User: What surface of this DUF1108 family protein does the minibinder cover?
Target: MYYKFGEIKNKIISFNGFEFKVSAMKKYDGISIQVKDMNNVPLKSFQVTDLSELYIAMDAMHDVVNEWIKENTDDYDRLINLVMRW
Starting binder: SKKLDREINRLADRMIDEGLAEAKAKGMSADEIEDHMKGVLYRIAQRVKVIAIQNGLRSKADHKRILKLLLGAKARIMAKANKLRAEVEKLEAQ

In silico complex, binder last:
């Protein structure tokens, strides 16, 4: 897949019922990738040198997203446990 | 936002009413009603969790806000479930 310099591609990805925004922008020194939640709060930004490193970026995106989900669900699961004891 | 809280409460109340209607339609006993409506509360809590997370409610203040909404829903469930249980117990005594 070929990206023109300055080109931005956007995608929504889904994990376990949660959605995230991924944007990728071609820079002359690589591809810049940013992951946000659906409220545009940035979770992580990283850069790969070319498309052959895209697998690494995809794995890193999955790790960021899964950590975000774990952090957010763990807090709320504790709240739910409190509600259910009463 | 105040609008989101209202939407969450409307969802919770709809699920409560649907749960009560199901219990009536299935002719549940008083003990079955209690267990069934605890399950309804759990499903409400799970739905609200997803809504809150997807709306970026991550702060301690946001968690307290959601806890308050869930405790309110629990209070409404307990009141309505206890009323239905009393009605069923009265009918069973006839």

Reply: Mostly a helical face running from the target's W68 to M84, the W86 tail beyond it, and a neighboring patch around F18. The binder meets it with its second and third helices and their connecting loop. All structures and binding verdicts here come from computation, not measurement.

User: The starting binder is our baseline. Its K49 lies against the target's Y76 and I80 and pairs with D77, R58 rests on W68 and N72, and M78 grazes W86. Is K49R/R58Y/M78Y tolerated without loss of affinity?

Reply: No, predicted affinity drops. The mutant has no reliable docked position, so its contacts cannot explain the loss.

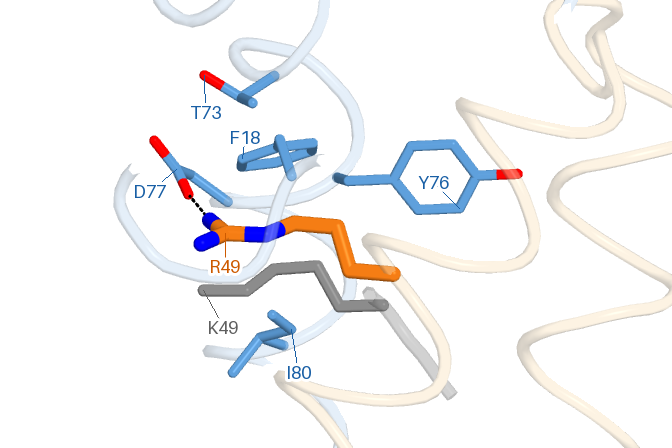
K49R near the target's Y76, D77 and I80, with the old side chain gray, the new one orange and target residues blue. The close-ups each come from a single predicted structure, whose polar contacts are dashed; the description keeps to bonds found in a majority of the models.

User: Binder I53 touches the target's F18, W68, N72, T73 and Y76. R58 contacts W68 and N72, while D62 skims Y76. Is I53V/R58P/D62G a gain, a loss or neutral?

Reply: Neutral, as predicted, so the baseline stays. Valine keeps its aromatic neighbors but gives up T73, which binder K49 picks up. Proline and glycine only brush Y76, suggesting that R58's contacts are dispensable here.

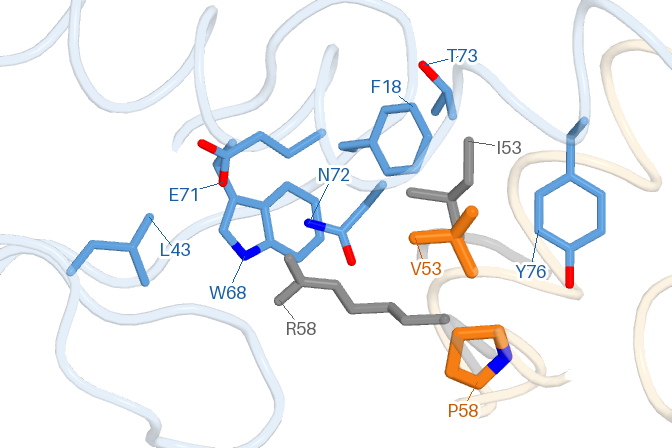
I53V and R58P near the target's F18, W68, N72 and Y76.

User: Binder Y42 covers the target's I80 and M84, K49 pairs with D77, and V50 touches F18. How do you rate Y42W/K49N/V50L?

Reply: Most likely very harmful to predicted binding. No convincing complex emerges. Asparagine cannot form the salt bridge, though the larger side chains at 42 and 50 could also contribute.

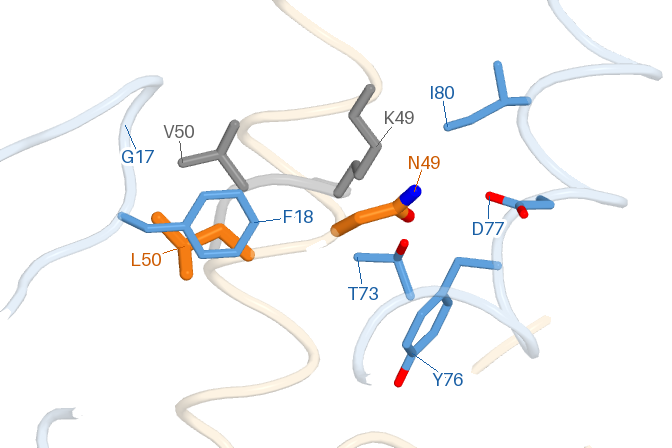
K49N and V50L near the target's F18, Y76 and D77.

User: Binder V50 and Q54 meet the target's F18, Q54's backbone hydrogen-bonds to N39, and A81 has no lasting partner. Does V50I/Q54N/A81F improve or worsen binding?

Reply: It improves predicted binding and becomes the baseline. I50 extends to the target's G17, and N54 hydrogen-bonds to the backbone of G17 and E19. F81 settles against W86, which also gains a hydrogen bond from binder E34. Better grip at both ends of the site probably helps, but no single mutation can claim the credit.

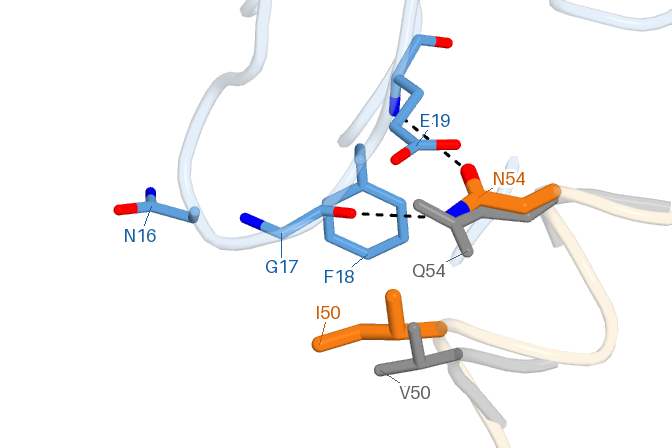
Q54N and V50I beside the target's G17, F18 and E19.

User: Binder Y42 and A45 sit on the target's I80, Y42 also on M84, and I50 on G17 and F18. Is Y42Q/A45S/I50L a weaker or stronger partner?

Reply: Weaker in the model, and it is set aside. Q42 loses I80 and L50 loses G17, while S45 still touches I80. Polar side chains may suit this greasy stretch poorly.

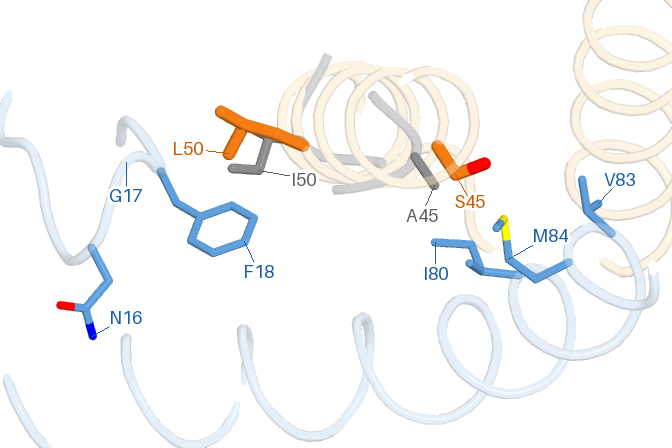
I50L and A45S near the target's F18 and I80.

User: Binder R58 now forms a salt bridge with the target's D37, and both touches and hydrogen-bonds to N72. Is R58K tolerated?

Reply: Yes, with predicted affinity about unchanged, so the baseline retains arginine. Lysine preserves the salt bridge and hydrogen bond, though not the packing on N72. Either long, positive side chain seems adequate.

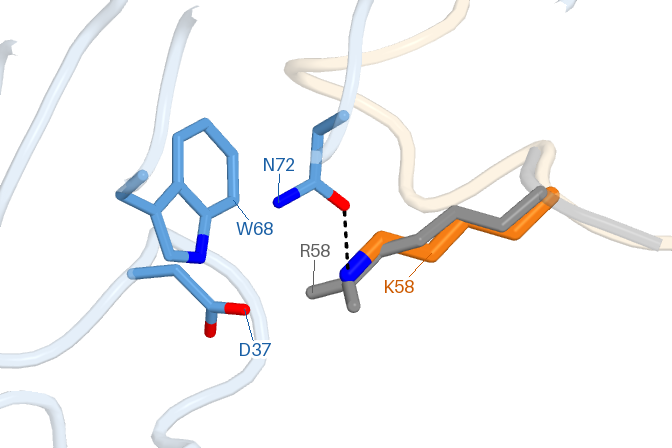
R58K beside the target's D37, W68 and N72.

User: Binder K49 pairs with the target's D77, I53 nestles among F18, W68, T73 and Y76, and L67 touches L79. How would you label K49D/I53Y/L67F?

Reply: A large predicted loss, with no trustworthy binding arrangement. Aspartate could repel D77, and the new rings could crowd spaces that fit smaller aliphatic side chains.

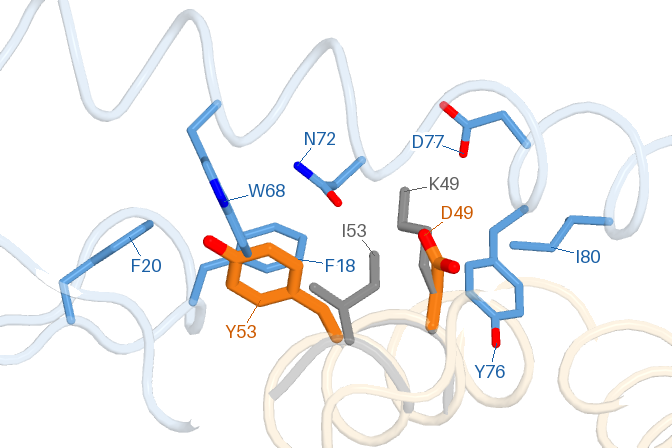
I53Y and K49D laid onto the baseline pose, near the target's F18, W68, Y76 and D77.

User: Binder K38 and F81 both contact the target's W86, and K49 lies along T73, Y76 and I80 to reach D77. What is your rating for K38R/K49R/F81Y?

Reply: Strongly harmful, by prediction. Each replacement keeps its partners, including the D77 salt bridge, but binder E34 loses its hydrogen bond and packing with W86. The tail may be disturbed, although the contacts hardly explain so large a drop.

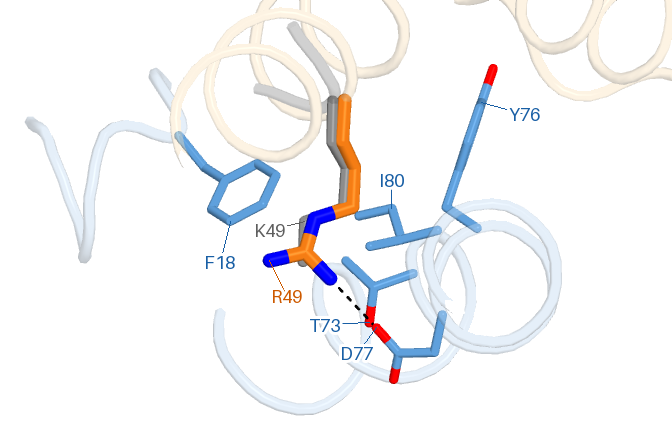
K49R beside the target's T73, Y76, D77 and I80.

User: Binder K38 touches the target's W86, I50 meets G17 and F18, and L57's backbone hydrogen-bonds to Y76. Does K38E/I50L/L57V help or hurt?

Reply: It hurts predicted binding badly. L50 and V57 preserve those contacts, but E38 shifts to M84, and binder E34 and L41 let go of W86. Binder K74 gains a hydrogen bond to W86's backbone, which apparently does not make up for a less enclosed tryptophan.

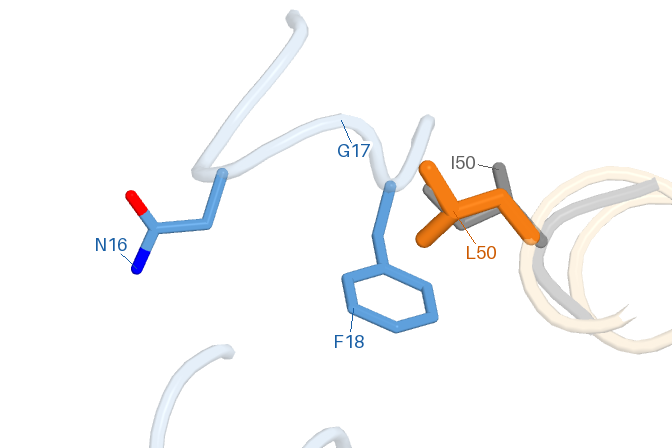
I50L beside the target's N16, G17 and F18.

User: Binder I66, in the third helix, leans on the target's Y76. Does I66L make a weaker or stronger partner?

Reply: Weaker, the prediction indicates. Leucine still touches Y76, so the contacts offer no explanation. Since the two residues are the same size, shape may matter: isoleucine branches closer to the backbone.

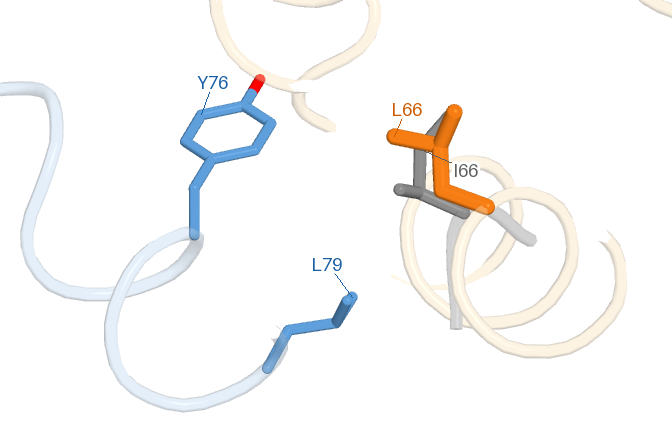
I66L beside the target's Y76 and L79.

User: Binder N54 hydrogen-bonds to the backbone of the target's G17 and E19, N55 grazes N39, and L67 touches L79. Is N54D/N55K/L67I tolerated?

Reply: No, predicted affinity falls sharply. D54 trades those hydrogen bonds for one from its backbone to N39 and puts negative charge near E19, a plausible cause. K55 stays peripheral. I67 adds V83, but binder L41 loses V83 and Y42 loses I80.

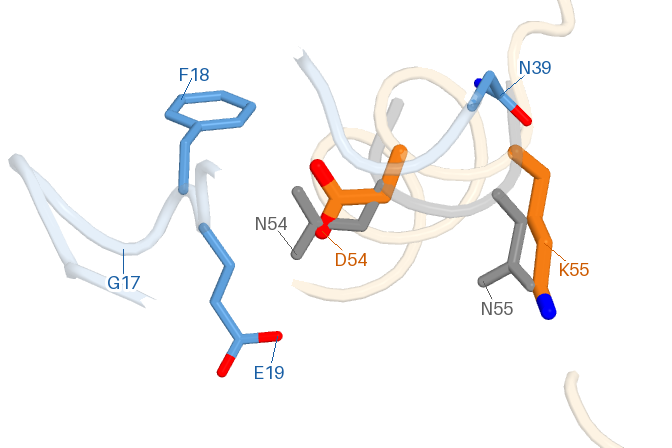
N54D and N55K near the target's G17, E19 and N39.

User: Binder L41 covers the target's V83, M84 and W86, A45 faces I80, and I53 sits by F18, W68, T73 and Y76. Gain, loss or neutral for L41H/A45N/I53L?

Reply: A heavy predicted loss, and the model cannot place the binder with confidence. Histidine and asparagine bring polar groups to a hydrophobic surface, which may be costly, and leucine's shape may also fit poorly.

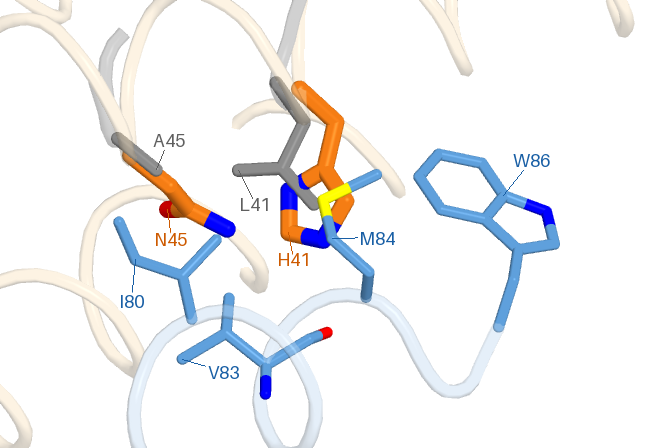
L41H and A45N laid onto the baseline pose, near the target's I80, V83, M84 and W86.

User: Binder H63 rests against the target's D75 and Y76. How does H63I rate?

Reply: Most likely beneficial, going by the prediction, and it becomes the baseline. Isoleucine touches the same residues, so the gain involves no new partner. A nonpolar side chain probably suits Y76's ring better than a polar imidazole.

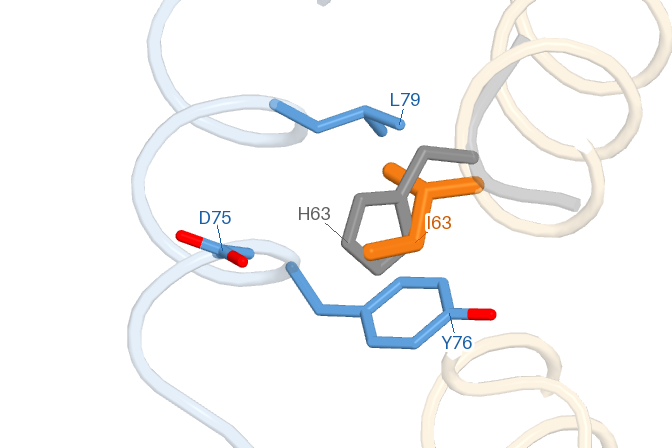
H63I beside the target's D75, Y76 and L79.

User: Binder I53 contacts the target's F18, W68, T73 and Y76, N55 skims N39, and I66 touches Y76. Is binding better or worse with I53V/N55R/I66V?

Reply: Better, as modelled, making this the baseline. V53 drops T73 but holds the aromatic residues, V66 keeps Y76, and R55 only brushes N39. Compact branched side chains may fit more comfortably around Y76. However, I53V also appears in a neutral mutant, and the contacts do not reveal the source of the gain.

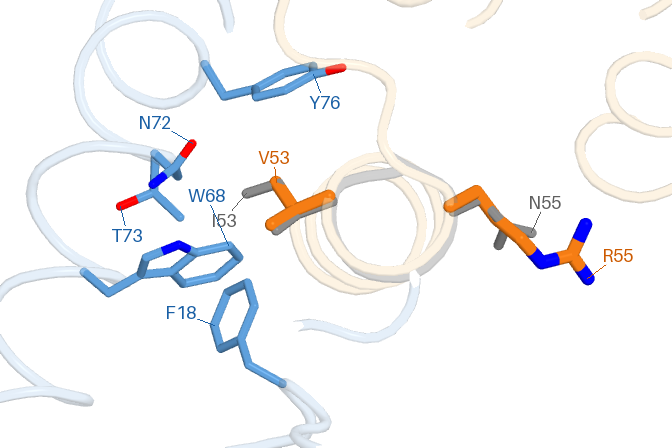
I53V and N55R near the target's F18, W68, T73 and Y76.

User: Binder K49 bridges to the target's D77, I50 meets G17 and F18, and R55 grazes N39. Is K49Q/I50M/R55S weaker or stronger?

Reply: Much weaker, it appears from the prediction, which finds no dependable pose. Glutamine lacks the charge to pair with D77, but the other mutations may share the blame.

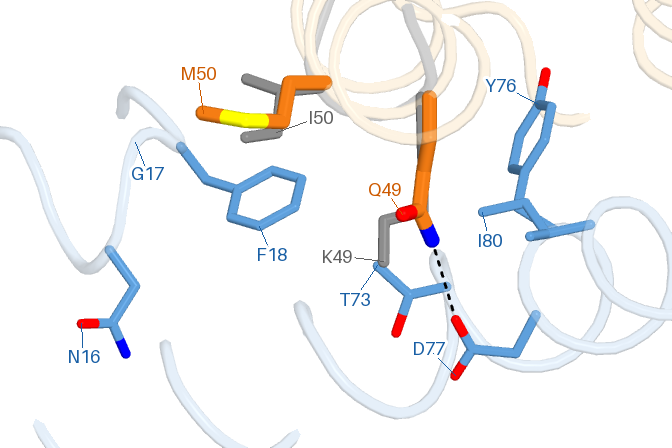
K49Q and I50M near the target's G17, F18, Y76 and D77.

User: Binder L41 lies over the target's V83, M84 and W86, D62 skims Y76, and L67 touches L79. Is L41D/D62E/L67A tolerated?

Reply: No, predicted affinity declines and the baseline stands. D41 hydrogen-bonds to W86 but leaves V83, while E62 and A67 keep their neighbors. Among other shifts, binder L70 moves from V83 to I80, Y42 loses M84 and E34 loses its W86 hydrogen bond. Weaker hydrophobic coverage is a plausible reason.

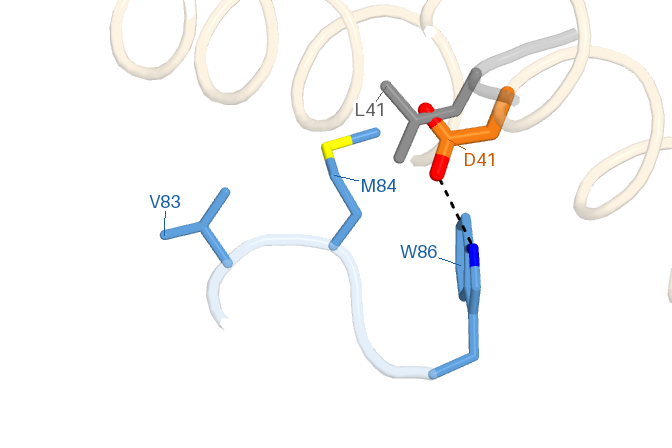
L41D beside the target's V83, M84 and W86.

User: Which design comes out best overall?

Reply: The one carrying V50I/I53V/Q54N/N55R/H63I/I66V/A81F, which has a confidently modelled interface and far better predicted binding than the start.
Final binder: SKKLDREINRLADRMIDEGLAEAKAKGMSADEIEDHMKGVLYRIAQRVKIIAVNRGLRSKADIKRVLKLLLGAKARIMAKFNKLRAEVEKLEAQ

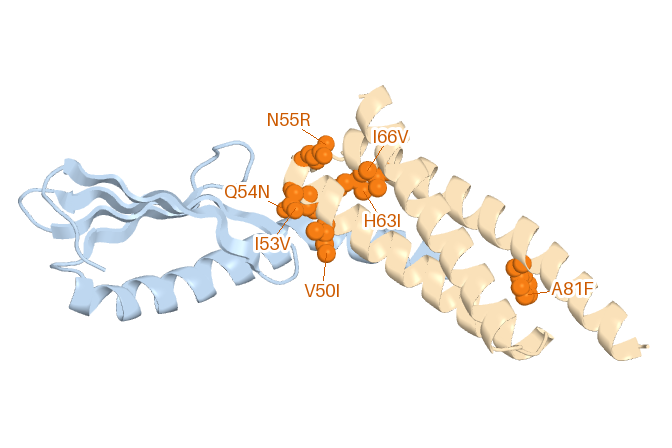
The final complex, with the target pale blue, the binder pale orange and side chains that differ from the start as orange spheres.

User: What does this target want from a binder?

Reply: The predictions favor nonpolar coverage of its helical face, with polar anchors alongside. The target's Y76 is central, surrounded by binder A52, V53, I63 and V66 and hydrogen-bonded to L57's backbone. Single mutations support isoleucine over histidine at 63 and over leucine at 66, where valine also serves.

The other preferences rest mostly on combined mutations. Binder L41, Y42, A45, L67 and L70 cover the target's hydrophobic stretch from L79 to M84, and I50 meets F18. The target's W86 is enclosed by binder K38, L41, I77, M78 and F81, with a hydrogen bond from E34. Among polar residues, the predictions favor binder K49 opposite D77 and neutral N54 against the backbone of G17 and E19, while 58 accepts arginine or lysine near D37.

They argue against polar replacements at binder positions 41, 42 and 45, a large ring at 53, negative charge at 54 and loosening the hold on W86. Every mutant that replaces K49 fares worse, even with arginine, though none changes it alone.